Side-chain substitutions in a minibinder against a HigA antidote protein

The most distinctive residue of this site was a glutamate midway along a helix, with other glutamates around it and a leucine and an isoleucine a turn away on either side. It belonged to the target, a HigA family addiction module antidote protein from Chloroflexota.

Target sequence: MTSTRTARPESDLLIHPGELLAEELEIRGLTQRELATAMERPVQAINEIVKGKKSITAETAVQLEDALGIPAHLWLNMQSTFDLRRARQARQAPNDTTKRAARKSA

Starting design, 88 residues: PSPEMKKKIEKAQEKVKKALNIMDDIEDPLFDIEDEIEEKIKKAKPGGKESKALKEILENHHKTQKAVRFVKRKLKITLQMLIDAHNQ

Co-folded model of the target and the binder:
């Protein structure tokens, strides 16, 4: 039983789809360049997704499913879940720390 | 899902979140061990018996770290599937 009065695990346990992609590449021993080749995409696109600068679109999700075997809908739902929680946090919190975090998701 | 089903799904979500926290707690000392092995390699005579033994230990340690990361990845996917089920 964990404390209910301290830091919210919600933000720590949000699934960042770019981080999951980076973890998957490490586990498989694949480089971003190798994945990009398999997806017929520029390596910069993969890098931007991993860094969270670019959202996973439906087309990208299908390409990730074809390359990695992880269903496209899971990629899309992870992205949507992440985006929604960040947008809600930015709307609810008046302090600069939360506002700064929300700006990174755009 | 019904309010009763949503409560069951939420309980499962909390269990998975706790498991993810436990995996982080496991991963932290594994990083410390990795750092210690790497420091010992730096101090060992290059190409000596001690250096070679330490590098083999490091390789095995990396396999352990990879196994932990694999479990974390599966738990993250499980959490997303529970989130999706809750939202249906």
């Amino acid at each position: 039983m964990t404390s209910t009065r301290t830091a919210r695990p919600e933000s720590d346990l949000l699934i960042h789809p770019g981080e999951l992609l980076a973890e998957e590449l490490e586990i498989r021993g694949l480089t971003q360049r190798e994945l990009a080749t398999a997806m017929e995409r520029p390596v910069q696109a993969i890098n931007e997704i991993v860094k969270g600068k670019k959202s996973i679109t439906a087309e990208t999700a299908v390409q990730l499913e074809d390359a990695l075997g992880i269903p496209a809908h899971l990629w899309l739902n992870m992205q949507s879940t992440f985006d929604l929680r960040r947008a809600r946090q930015a709307r609810q919190a008046p302090n600069d720390t939360t506002k700064r975090a929300a700006r990174k998701s755009a | 899902p019904s309010p009763e089903m949503k409560k069951k799904i939420e309980k499962a979500q909390e269990k998975v979140k706790k498991a993810l926290n436990i995996m982080d707690d496991i991963e932290d000392p594994l990083f410390d061990i990795e750092d210690e092995i790497e420091e010992k390699i730096k101090k060992a005579k290059p190409g000596g018996k001690e250096s070679k033994a330490l590098k083999e230990i490091l390789e095995n340690h990396h396999k352990t770290q990879k196994a932990v990361r694999f479990v974390k990845r599966k738990l993250k996917i499980t959490l997303q599937m529970l989130i999706d089920a809750h939202n249906q």

Every structure and binding effect described here was computed rather than measured.

That glutamate was the target's E23, and its neighbours were E19, L20, E24, E26 and I27. The site also took in L13 and I15 on the preceding loop, and L74, N77, M78 and T81 on another helix. The binder approached mainly with its second helix, while its first helix touched the loop.

The first trial made the substitution L79→S in the binder's second helix, where the leucine rested against the target's I15. Predicted affinity fell relative to the starting design, which remained the current lead. The variant could not be placed on the target with confidence, so its contacts were unknown, but a small polar serine was probably poor cover for an isoleucine.

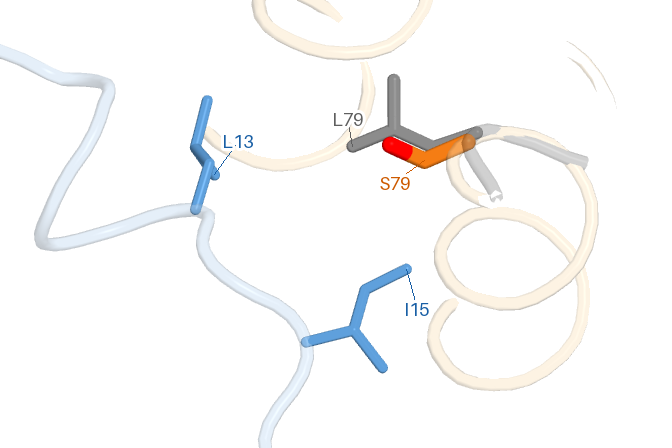
L79→S laid onto the earlier design's pose near target L13 and I15, with the old side chain gray, the new one orange and target residues blue. The close-ups each come from a single predicted structure, whose polar contacts are dashed; the discussion ignores those that don't recur across predictions.

Trial 2, K76→A, shortened a second-helix lysine that lay across the target's I15 and L20 and formed a salt bridge with E23. When it was introduced, modelled binding declined, and the lysine stayed. Again no reliable pose emerged. Lysine offers both a long hydrocarbon stem and a charged tip, and alanine presumably replaced neither.

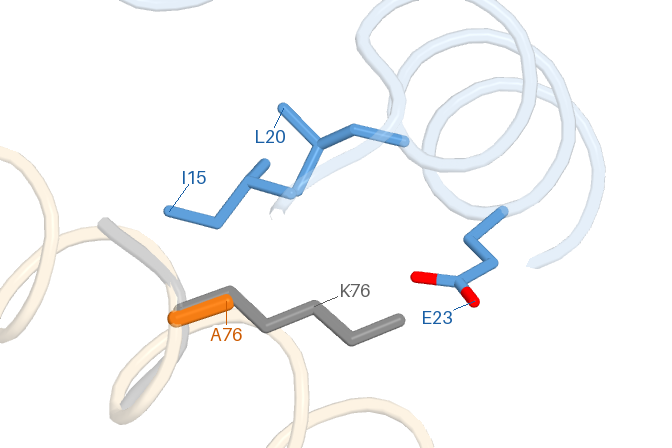
K76→A laid onto the earlier design's pose, with target I15, L20 and E23.

Trial 3 combined D24→Y in the first helix with F70→S in the second. The aspartate had no lasting contact, and the phenylalanine only grazed the target's I27. Predicted engagement of the target intensified, and both substitutions were carried forward. Y24 leaned on the target's R8 and hydrogen-bonded to E19, while S70 still only brushed I27. The pose shifted, pairing the binder's K72 with E23 and K76 with E19, and the binder's I77 took over from K76 against L20. The tyrosine offered a plausible explanation, but neither substitution was tested alone.

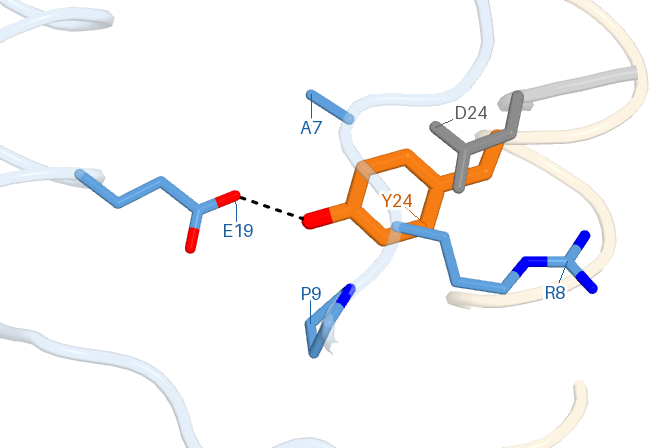
D24→Y with target A7, R8, P9 and E19.

Trial 4 was Q80→F. This second-helix glutamine touched the target's L74, N77 and M78, and hydrogen-bonded to T81 and the N77 backbone. Against the current lead, the variant roughly tied on predicted affinity and was not kept. The ring lay against the target's I15, N77, M78 and T81, and contacts elsewhere were both gained and lost. Added nonpolar contact may have offset the missing hydrogen bonds.

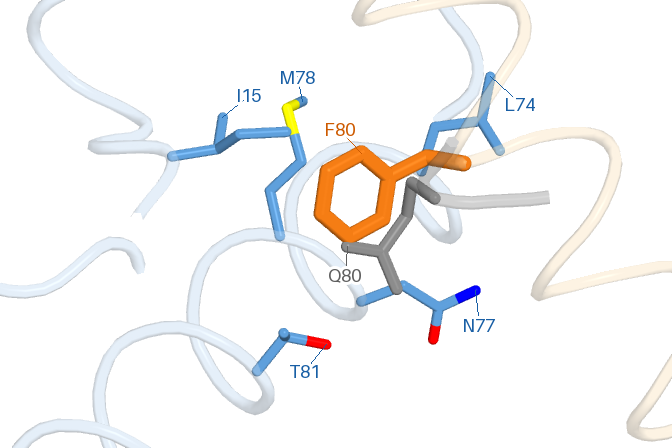
Q80→F with target I15, L74, N77, M78 and T81.

Trial 5, L20→I, altered a leucine in the binder's first helix that touched the target's L13. With it included, the binder was expected to outbind the current lead, and so replaced it. The isoleucine met the target's L14 instead. The binder's L79 settled against I15, while K76 moved from I15 to the target's L20 and lost its bridge to E19. The helices may have seated better, though these exchanges gave no clear reason for the gain.

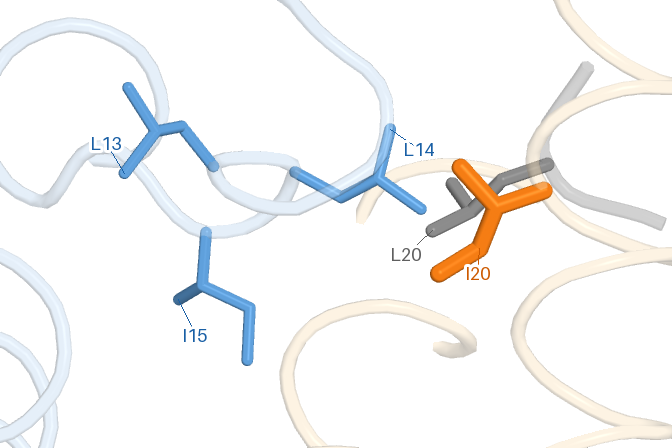
Binder L20→I with target L13, L14 and I15.

Trial 6 tested K66→F in the second helix, where the lysine lay against the target's I27 and hydrogen-bonded to its backbone. The substitution made the computed interaction weaker and was dropped. Phenylalanine still touched I27 but had no donor for the backbone, suggesting that this edge of the site suited a polar side chain better.

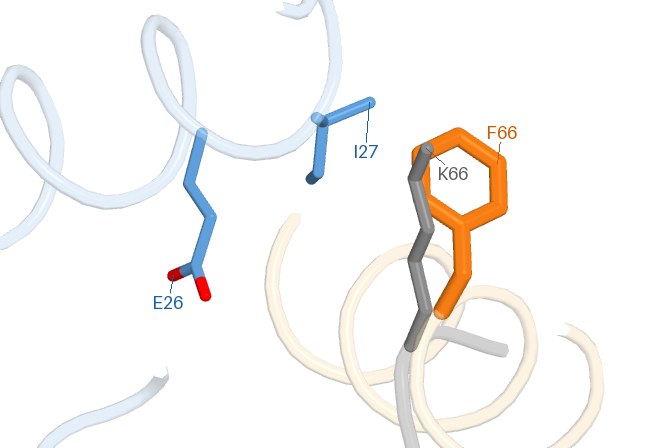
K66→F with target E26 and I27.

Trial 7, Q80→I, returned to the glutamine, which now touched the target's N77 and M78 and hydrogen-bonded to T81. Predicted affinity fell sharply, so the glutamine stayed. Isoleucine contacted the target's I15, L74 and M78, and the pose shifted. Phenylalanine had given up the same hydrogen bond at no clear cost, so shape was the likelier problem: unlike either longer residue, the β-branched isoleucine made no contact with N77 or T81.

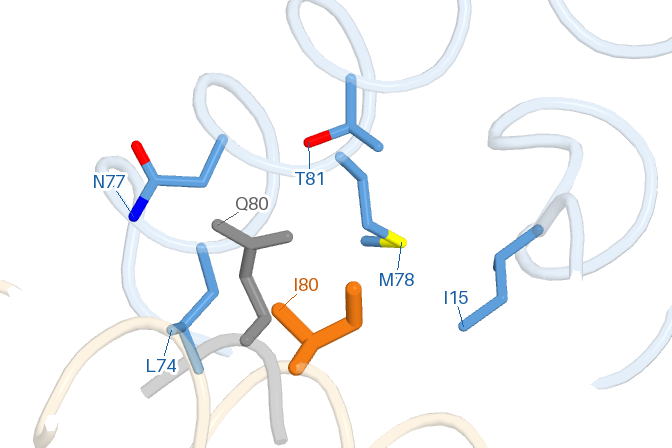
Q80→I with target I15, L74, N77, M78 and T81.

In trial 8, R69→K exchanged a second-helix arginine that formed a salt bridge with the target's E26. Modelled binding improved, and the variant became the current lead. Lysine kept the bridge and also lay along E23, E26 and I27. The binder's K76 regained its bridge to E19, although K66 eased away from I27. The slimmer side chain probably fitted closer to the helix while supplying the same charge.

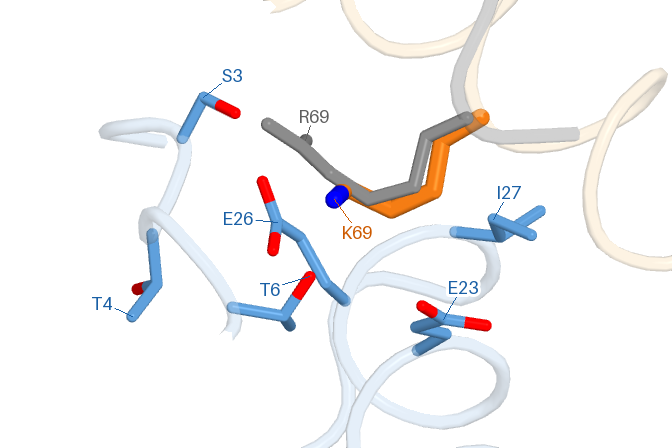
R69→K with target S3, T4, T6, E23, E26 and I27.

Trial 9, K69→E, reversed the charge of that lysine, the partner of the target's E26. Predicted engagement waned greatly, and the lysine was retained. The glutamate touched I27 but sat close to the negative charge of E26, and the binder's Y24 lost its hydrogen bond to E19. Turning an attraction into a repulsion was the likely cause.

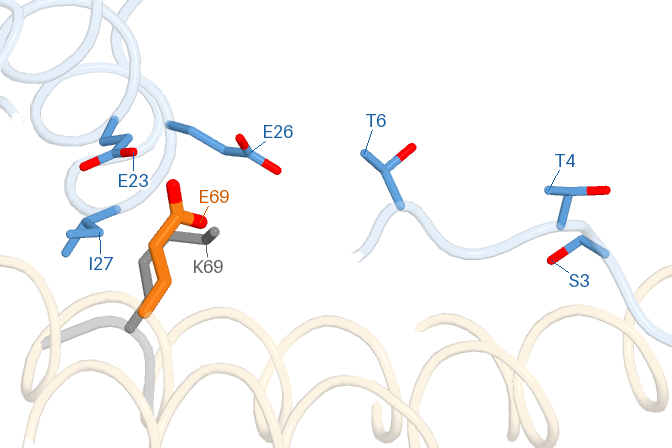
K69→E with target S3, T4, T6, E23, E26 and I27.

Trial 10 was Y24→H, at the first-helix tyrosine that rested on the target's R8 and P9 and hydrogen-bonded to E19. The variant lost to the current lead on predicted affinity and was set aside. Histidine found no stable partner, and the bridge from the binder's K76 to E19 also went. The smaller ring was presumably too short to span the target's loop and acidic helix.

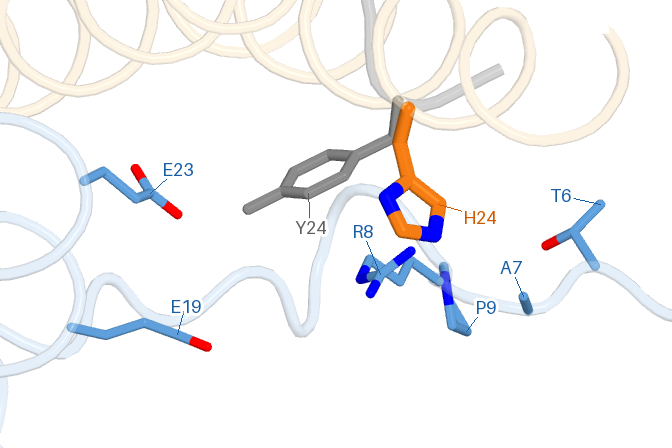
Y24→H with target T6, A7, R8, P9, E19 and E23.

Trial 11 made R73→S in the second helix. The arginine lay over the target's L20, E24 and I27, forming a salt bridge with E24 while sitting near R28. With serine there, the binder was expected to outbind the current lead by a wide margin, and the substitution was carried forward. S73 simply hydrogen-bonded to E24. Relief of repulsion from R28, and perhaps of crowding, seemed to outweigh the lost packing and salt bridge.

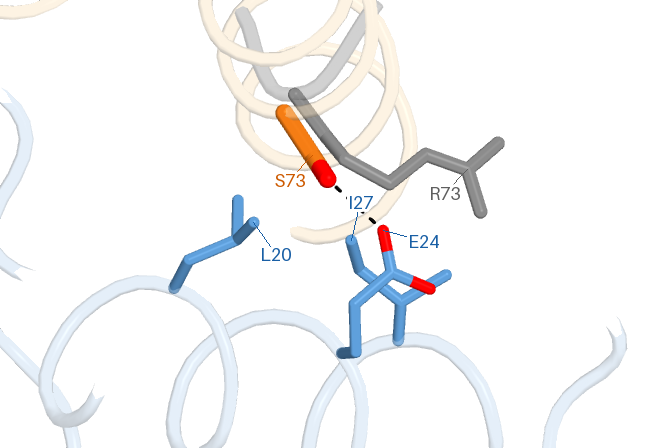
R73→S with target L20, E24 and I27.

Trial 12, K66→N, changed a lysine that by now only skimmed the target's E26 and I27. It made the computed interaction neither clearly stronger nor weaker, and was not adopted. Asparagine hydrogen-bonded to the E26 backbone. Such a bond at the rim may have gained little over one to water, consistent with a position that accepted either polar residue.

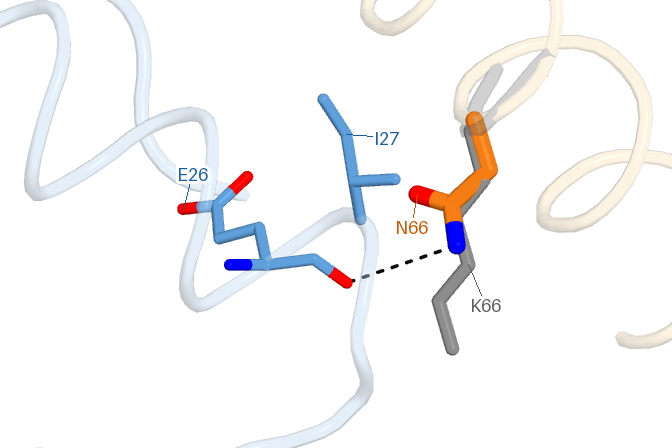
K66→N with target E26 and I27.

Trial 13 tested D84→I near the end of the second helix, where the aspartate touched and hydrogen-bonded to the target's N77. Predicted affinity fell, and the aspartate stayed. Isoleucine kept the contact without the bond, and the binder's Q80 picked up L74. The amide of N77 probably preferred a polar partner.

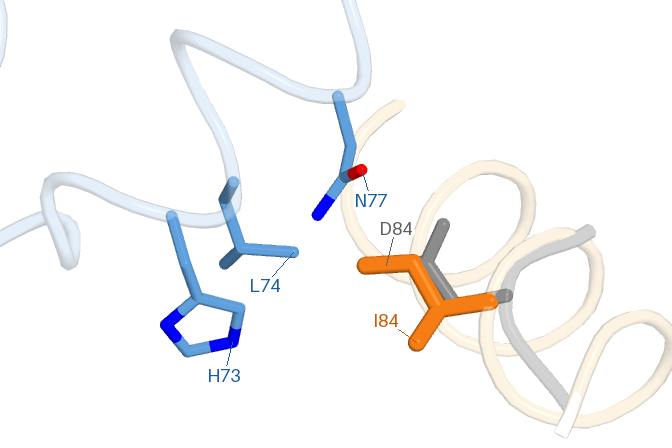
D84→I with target H73, L74 and N77.

Trial 14 paired S51→G with K76→F, both in the second helix. The serine had no regular contact with the target, whereas the lysine covered I15 and L20 and bridged to E19 and E23. With the pair introduced, modelled binding declined steeply, and neither was kept. G51 likewise had no partner. F76 touched the same residues as the lysine but could not pair with the glutamates, and the binder's L79 left I15. The lost charge was a likely cause, but glycine can also destabilize a helix, and the effects were not separated.

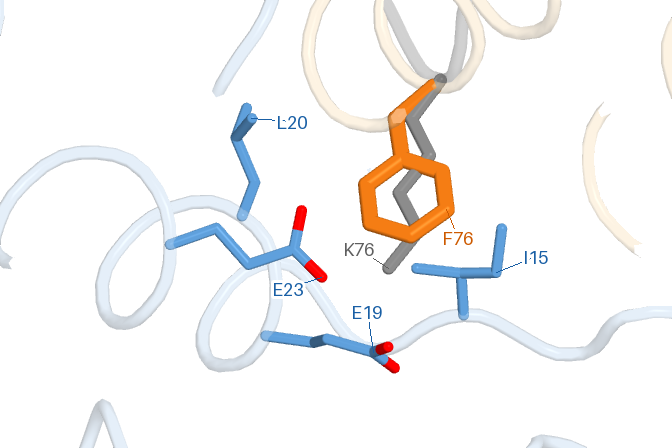
K76→F with target I15, E19, L20 and E23.

Trial 15 made K76→Y alone, replacing the same lysine between the target's hydrophobic patch and its glutamates. Predicted engagement waned, leaving the current lead in place. Tyrosine lay against the target's L13 and I15, with no salt bridge. The binder's Y24 lost its bond to E19, K69 its bridge to E26, and L79 its contact with I15. A neutral ring apparently could not stand in for lysine, and seemed to unsettle its neighbours.

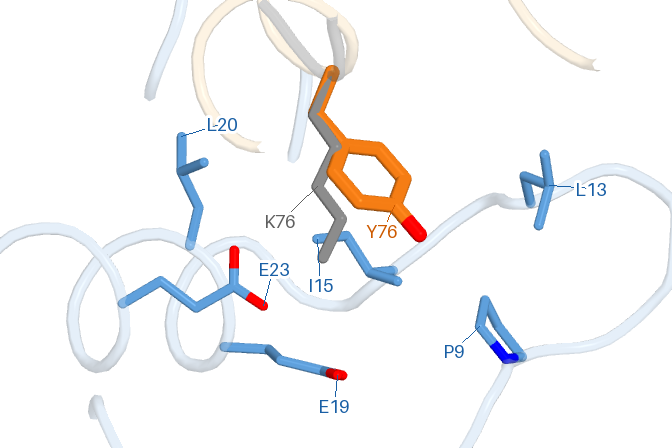
K76→Y with target P9, L13, I15, E19, L20 and E23.

Trial 16, K72→H, replaced a second-helix lysine that formed a salt bridge with the target's E23. The variant lost on predicted affinity and was not kept. Histidine made no persistent contact, and the hydrogen bond from the binder's Y24 to E19 disappeared. Being shorter and mostly uncharged, histidine was probably a poor partner for the glutamate.

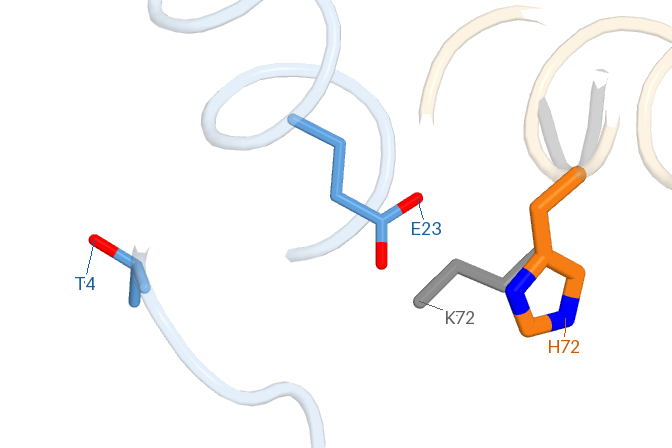
K72→H with target T4 and E23.

Trial 17 was K69→S, at the lysine that ran along the target's E23, E26 and I27 and paired with E26. With it included, the binder was expected to underperform the current lead, so the lysine stayed. Serine kept only the contact with I27. The loss was smaller than with glutamate, as would follow from removing an attraction without adding a repulsion.

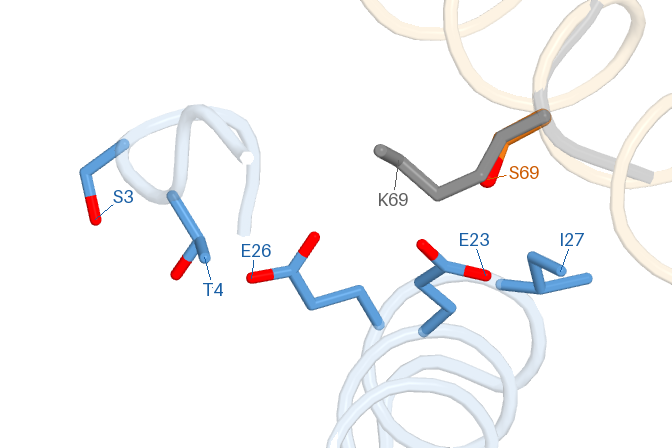
K69→S with target S3, T4, E23, E26 and I27.

The best design overall was the variant from trial 11, carrying L20→I, D24→Y, R69→K, F70→S and R73→S. It was predicted to bind far better than the start, and its interface was modelled with confidence.

Final sequence: PSPEMKKKIEKAQEKVKKAINIMYDIEDPLFDIEDEIEEKIKKAKPGGKESKALKEILENHHKTQKAVKSVKSKLKITLQMLIDAHNQ

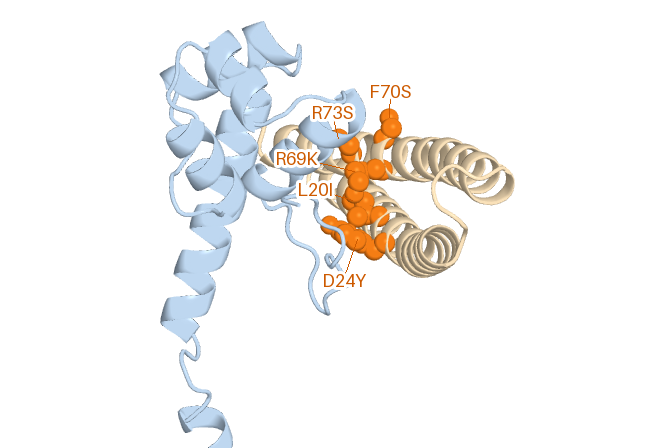
The whole final complex, with the target pale blue, the binder pale orange and side chains that differ from the start as orange spheres.

The predictions favored a binder that laid lysines along the target's acidic helix: K69 against E26, K72 against E23, and K76 against E19 and E23, with the stems of K69 and K76 also covering hydrophobic residues. Positive charge was not favored everywhere, however. At binder position 73, near the target's R28, a small serine bonded to E24 did far better than arginine.

Around that core, the models favored aliphatic I20 and L79 on the binder against the target's loop at L13 and I15, and a tyrosine at 24 long enough to reach both P9 and E19. At the target's other helix, they preferred a side chain at binder position 80 that reached N77 and T81, whether glutamine or phenylalanine, and a hydrogen-bonding partner for N77 at 84. They argued against an acid at 69, short or neutral replacements for the lysines at 69, 72 and 76, phenylalanine at 66, serine at 79, and isoleucine at 80 or 84.